The target is the Apple domain of mouse plasma kallikrein.

Target sequence: CHRDIYKGLDMRGSNFNISKTDNIEECQKLCTNNFHCQFFTYATSAFYRPEYRKKCLLKHSASGTPTSIKSADNLVSGFSLKSC

Starting binder sequence: SILRQSRRIHRRLLSMLERLMTTGRASPAKKALIKRYVAALAVAERIIDNIERGTGLGQVRRDFPELKRMKREITAAQVQYDPDAAPAEAAENN

The two are predicted to dock like this:
């Protein structure tokens, strides 16, 4: 069970859904409730590109884990809680 | 080759980092170790990108020994890491 939220990290993968949420917890809930979502990245209201602010990016990969992990200001990443 | 070795190191460090992120509790020690993995992944990716583009071969020659040193140091730090160590401050202190 992977409950931790990782501020300042971008977990890379195949983005298959982009939607607006009010906070990180809603983004994690969307990922947890989506059959295909394995991990997510959320852009906070401080993200430098206005088009991505408060956007929840749902992701998957062939391996089920991120294909890379990068530092990124004002991005937050976490995992689906389906396994919890 | 440098390319093959850098790809192997990247794959290994990414796997280790993902395991670190999915086990134990948040802590300053865990956060610091994650930061070291992310830095090493960036160096490995720079090496791979440079070789594939055929550019920056001087930088690759400087970066590859650094990547190997970082891998060695991260591996040692991972061995010493105790995911169950009590936090320096209480987690509910907010």
């Amino acid at each position: 069970c992977h409950r931790d939220i990782y501020k300042g990290l971008d977990m890379r993968g195949s983005n298959f859904n982009i939607s607006k949420t009010d906070n990180i917890e809603e983004c994690q809930k969307l990922c947890t409730n989506n059959f295909h979502c394995q991990f997510f990245t959320y852009a906070t209201s401080a993200f430098y590109r206005p088009e991505y602010r408060k956007k929840c990016l749902l992701k998957h990969s062939a391996s089920g884990t991120p294909t890379s992990i990068k530092s990124a200001d004002n991005l937050v990443s976490g995992f689906s809680l389906k396994s919890c | 080759s440098i390319l093959r070795q850098s790809r192997r190191i990247h794959r290994r460090l990414l796997s280790m980092l993902e395991r670190l992120m999915t086990t134990g509790r948040a802590s300053p020690a865990k956060k610091a170790l994650i930061k070291r993995y992310v830095a090493a992944l960036a160096v490995a990716e720079r090496i791979i990108d440079n070789i594939e583009r055929g550019t920056g071969l001087g930088q690759v020659r400087r970066d590859f020994p650094e990547l190997k040193r970082m891998k060695r140091e991260i591996t040692a730090a991972q061995v010493q890491y105790d995911p169950d160590a009590a936090p320096a401050e209480a987690a509910e202190n907010n």

All structures and outcomes here are computed rather than measured, so real binding may differ.

If the binder carries A26->G, is its binding predicted to get stronger?

Result: Yes, predicted binding gets stronger. In a binder loop, A26 only grazes target D4, whereas G26 makes a backbone hydrogen bond with it. Glycine allows backbone shapes that alanine resists, which may let the loop settle against D4. This design becomes the parent sequence, the basis for further swaps and comparisons.

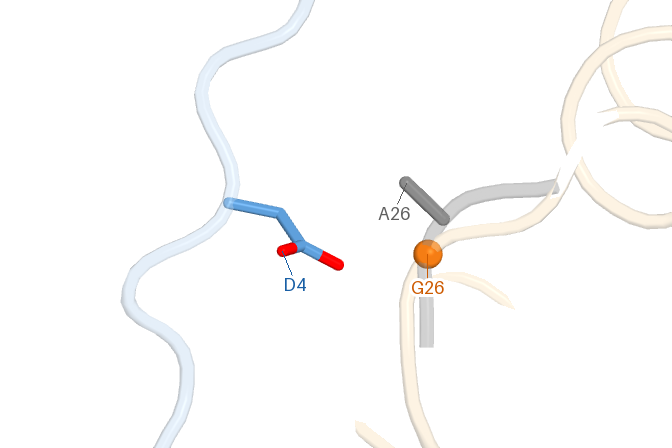
A26->G beside target D4, with the old side chain in gray, the new in orange and the target in blue. Each close-up shows one of several predicted models, with close polar atoms joined by dashes; the text follows the consensus of the predictions, so the two can differ.

Is E18->M + K30->L likely to make the binder stickier?

Result: Yes, it is predicted to be stickier. On helix 1, E18 hydrogen-bonds to target T65 and rests against T65 and P66. M18 gives up the bond but extends the packing to target I69, which binder L14 stops touching. On helix 2, L30 loses the salt bridge from K30 to target D4 and finds no lasting replacement. Methionine plausibly suits its largely nonpolar patch, though neither swap is tested alone. Both enter the parent sequence.

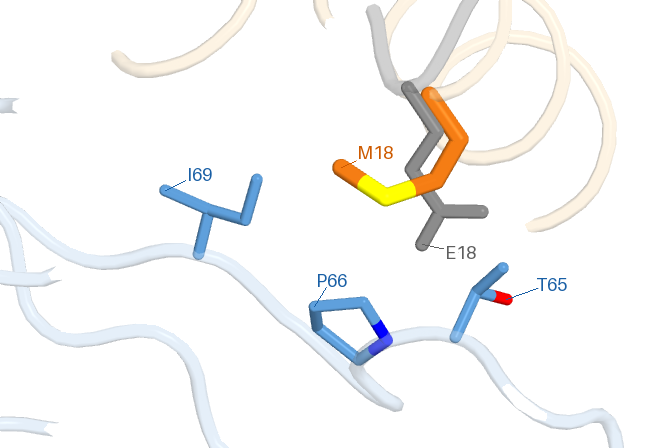
E18->M with target T65, P66 and I69.

With L14->W + V38->F, is the binder expected to hold on any differently?

Result: Yes, its predicted hold is far weaker. In the parent sequence, L14 on helix 1 lies against target T67 and S68, and V38 on helix 2 against I69, K70 and S71 of the same strand. The new design cannot be placed reliably. Large rings may crowd this strand, but either swap could be responsible, and both are dropped.

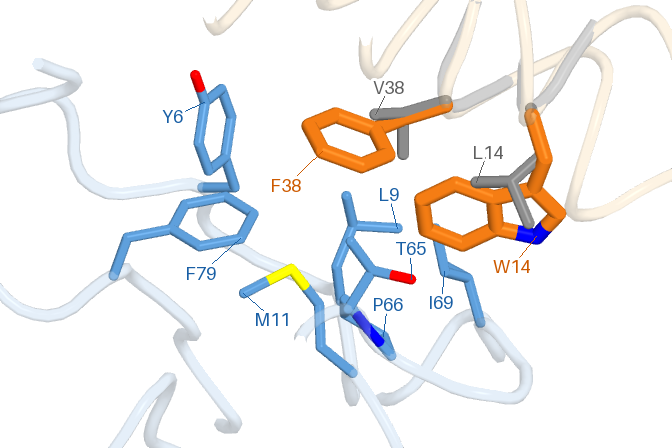
L14->W + V38->F, with the old binder overlaid on the new pose, near target Y6, L9, M11, I69 and F79.

For predicted binding, is M18->Y + R46->K an upgrade or a downgrade?

Result: Neither; it is modelled as a sideways move. Y18 keeps methionine's contacts with target T65 and P66 and trades I69 for F79, suggesting room for a ring here. Position 46 on helix 2 has no lasting contact as either arginine or lysine. Binder L14 regains target I69, while binder V38 loses S71. The parent sequence stays.

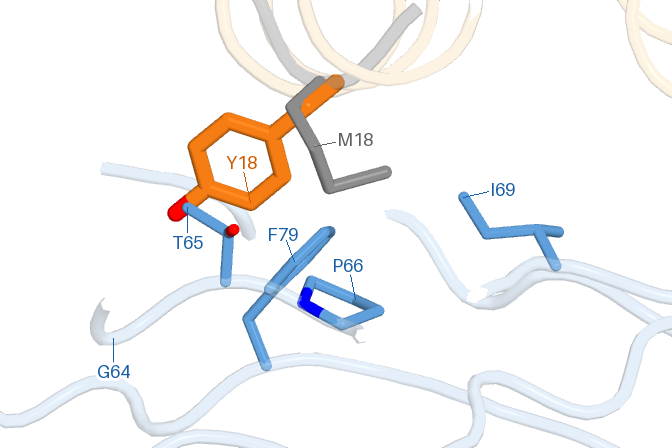
M18->Y with target T65, P66, I69 and F79.

Does M18->Y + M21->L weaken predicted binding?

Result: No, predicted binding looks about the same. Y18 again trades target I69 for F79. On helix 1, L21 preserves the packing and backbone hydrogen bond that M21 has with target Y6, but touches L9 instead of I69. Binder L14 picks up target I69, and binder I34 picks up L9. The nonpolar contacts seem to rearrange without net benefit, and neither swap is kept.

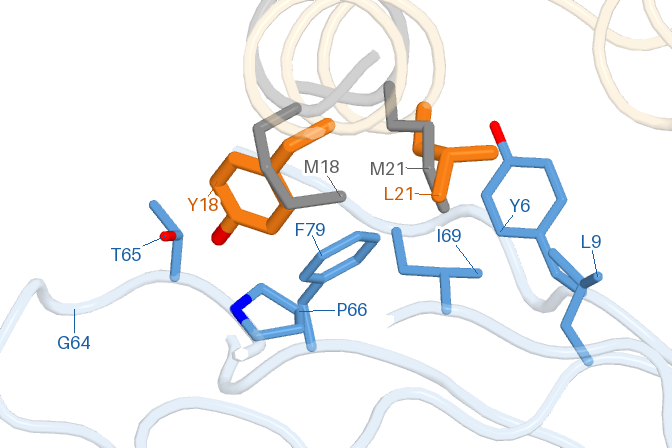
M18->Y + M21->L with target Y6, L9, T65, P66, I69 and F79.

If the binder carries L14->G + M18->Y, is its binding expected to get stronger?

Result: No, it is expected to weaken sharply. In the parent sequence, L14 covers target T67 and S68, and M18 covers T65, P66 and I69; this design has no dependable position on the target. Since Y18 is tolerated in the previous two designs, suspicion falls on glycine, which removes the packing side chain and tends to loosen helices. Both swaps are discarded.

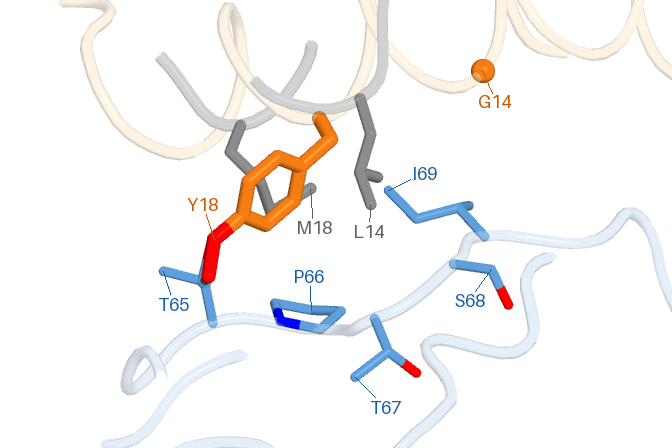
L14->G + M18->Y with target T65 through I69.

Is T22->S + L30->H likely to make the binder stickier?

Result: Yes, the prediction is a stickier binder. On helix 1, T22 touches target H2 and F79 and has a backbone hydrogen bond with H2. The smaller S22 retains only the packing against H2. Neither leucine nor histidine at binder position 30 engages the target steadily. The contacts do not explain the gain, and neither swap can be credited alone. Both join the parent sequence.

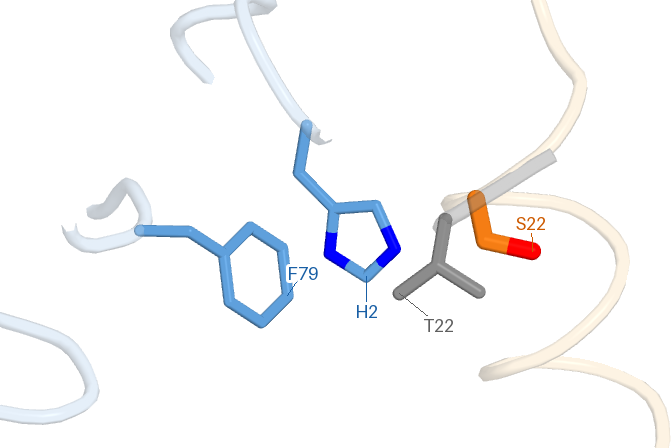
T22->S with target H2 and F79.

With M21->L alone, is the binder expected to hold on any differently?

Result: Not really; the modelled hold is much as before. L21 keeps the packing and backbone hydrogen bond with target Y6 but loses I69, as does binder V38. Meanwhile, binder R25 gains a salt bridge to target D4, and binder I34 reaches L9. Leucine, similar in size and also nonpolar, appears to be an adequate substitute. The parent sequence retains M21.

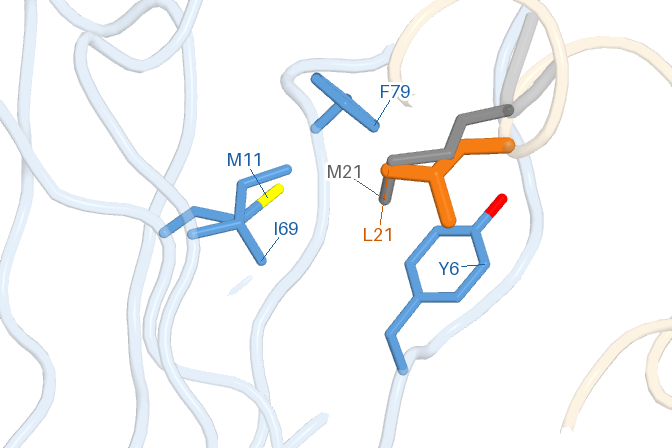
M21->L with target Y6, M11, I69 and F79.

For predicted binding, is V38->Y an upgrade or a downgrade?

Result: A large predicted downgrade. V38 fits against target I69, K70 and S71, and with tyrosine there, no trustworthy arrangement of the complex emerges. Helix 2 probably sits too close to this strand to admit a ring, which also fits the earlier design containing F38. V38 stays.

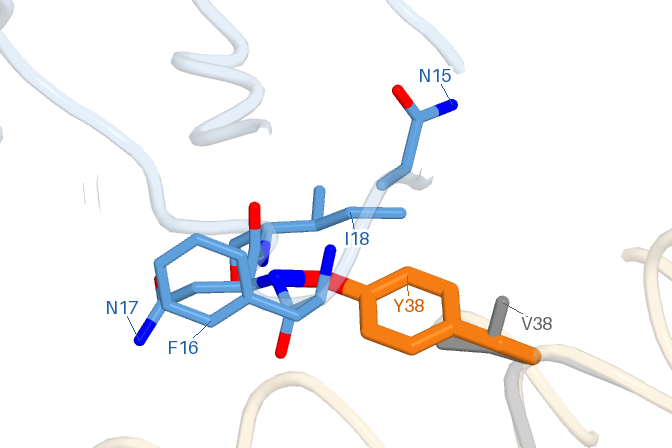
V38->Y, with the old binder overlaid on the new pose, near target N15, F16, N17 and I18.

Does M21->N + H30->K weaken predicted binding?

Result: Yes, predicted binding falls steeply. Binder M21 normally nestles against target Y6 and I69, while H30 has no steady partner; the new contacts are too uncertain to read. Lysine already occupies position 30 in the starting binder, so the likelier cause is the short, polar asparagine facing a nonpolar surface. Neither swap is carried forward.

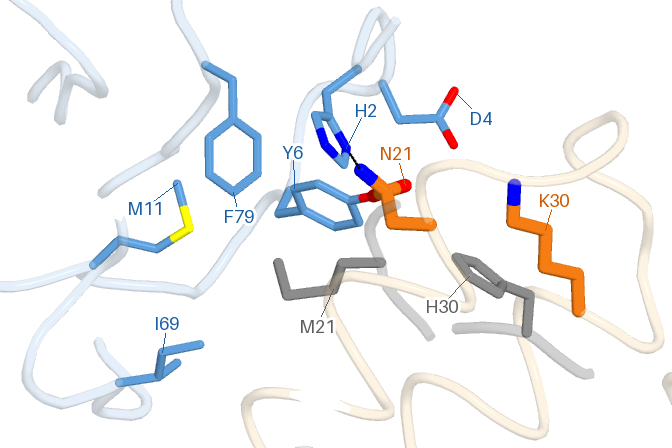
M21->N + H30->K with target H2, D4, Y6, M11, I69 and F79.

If the binder carries E45->Q, is its binding predicted to get stronger?

Result: No, it is predicted to weaken instead. E45 on helix 2 forms a salt bridge with target K70 and a hydrogen bond with S68. Glutamine has nearly the same shape but no charge, and maintains neither. Binder H10 now touches and hydrogen-bonds to target S68, and binder V38 reaches L9, apparently without making up the loss. The negative charge seems to matter, and E45 remains.

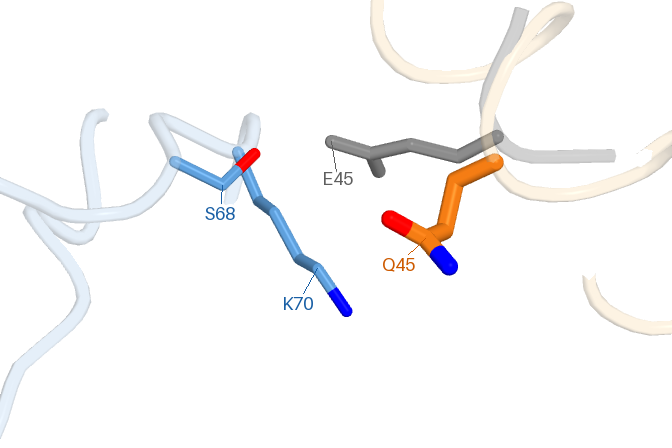
E45->Q with target S68 and K70.

Is L14->Y + M18->N likely to make the binder stickier?

Result: No, it is predicted to be far less sticky. In the current parent sequence, L14 meets target T67 and S68, and M18 meets T65, P66 and now F79. After the swaps, the binder's placement is unreliable. Tyrosine may be too bulky at 14, or asparagine too short and polar at 18, or both. The parent sequence is unchanged.

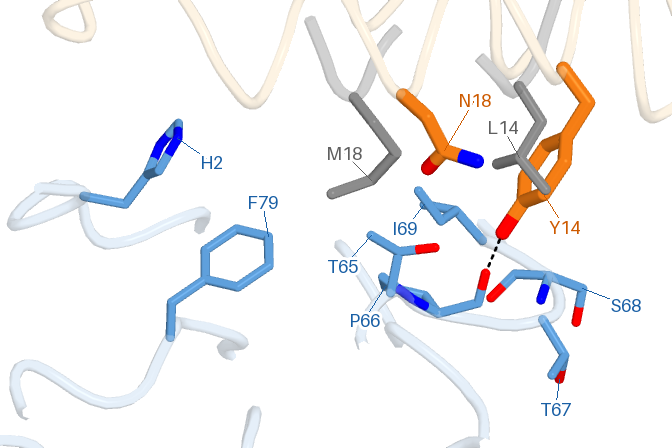
L14->Y + M18->N with target H2, T65 through I69, and F79.

With L14->H + S22->T, is the binder expected to hold on any differently?

Result: Yes, it loses much of its predicted hold. H14 hydrogen-bonds to the backbone of target P66 and T67 and still touches T67, but lacks leucine's packing against S68. Binder E45 also loses its bond to S68. Where S22 rests on target H2, T22 only brushes H2 and F79. Binder M21 gains a backbone hydrogen bond with target H2 and contact with M11, and binder H30 meets Y6. Burying a polar histidine may cost more than these additions repay, although the swaps are not separated. Neither is kept.

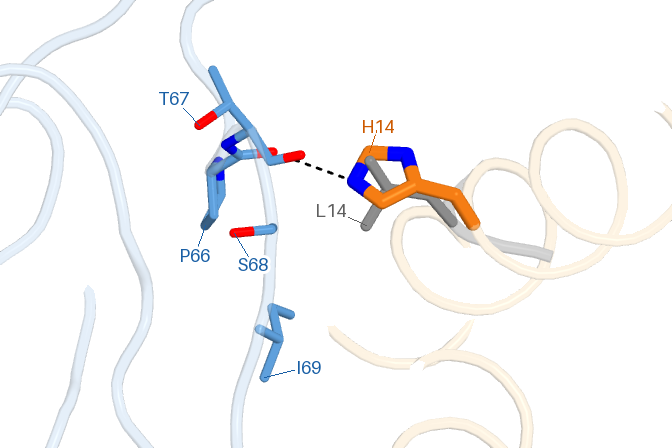
L14->H with target P66, T67, S68 and I69.

For predicted binding, is L14->V + M21->E an upgrade or a downgrade?

Result: A severe downgrade is predicted. The swaps replace side chains that cover target T67 and S68 (from position 14) and Y6 and I69 (from 21), and no convincing complex forms in the prediction. Valine is shorter than leucine and less suited to a helix, while glutamate brings charge to a nonpolar site. Either could account for the loss, and both are dropped.

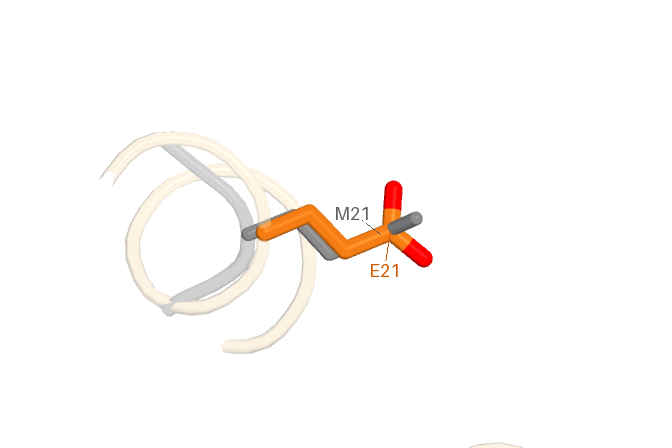
M21->E, with the old binder overlaid on the new pose.

Does M18->E + S22->T weaken predicted binding?

Result: Yes, computed binding is far weaker. The parent sequence sets M18 against target T65, P66 and F79, and S22 against H2, whereas this design's docking is uncertain. Losing methionine's nonpolar surface may contribute. Yet both swaps restore residues that contact the target in the starting binder, so the contacts do not explain so large a drop. The parent sequence stands.

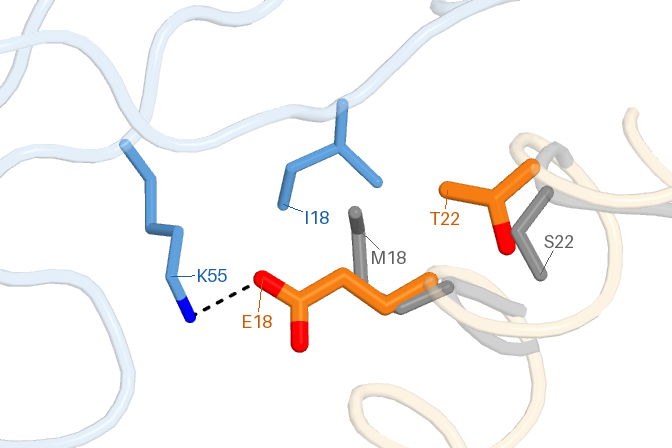
M18->E + S22->T, with the old binder overlaid on the new pose, near target I18 and K55.

The best design overall carries E18->M + T22->S + A26->G + K30->H relative to the start. It is predicted to bind far better than the starting binder, with moderate confidence in the modelled interface.

Final binder sequence: SILRQSRRIHRRLLSMLMRLMSTGRGSPAHKALIKRYVAALAVAERIIDNIERGTGLGQVRRDFPELKRMKREITAAQVQYDPDAAPAEAAENN

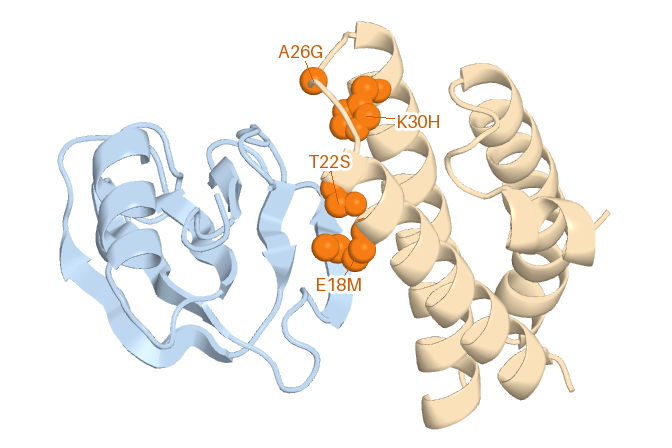
The final complex, with the target in pale blue, the binder in pale orange and side chains that differ from the start as orange spheres.

The predictions favor a mostly nonpolar face, spread over two binder helices, against target Y6 and the stretch from T65 to S71. On helix 1, they favor leucine at 14 against target T67 and S68, with L17 resting on I69. Position 18 suits methionine or tyrosine near target T65, P66 and F79, and position 21 suits methionine or leucine against Y6. On helix 2, I34 also covers target Y6, a compact valine at 38 fits I69 through S71, and a negatively charged glutamate at 45 pairs with K70 and S68.

Glycine is favored at binder position 26, although its bond to target D4 is not among the final contacts. S22, which touches target H2, and H30 are supported only as a pair.

The predictions argue against an aromatic ring at binder position 38 and against removing the charge at 45. They also discourage replacing L14 or putting asparagine or glutamate at 18 or 21, though these lessons are less certain because each rests on paired swaps.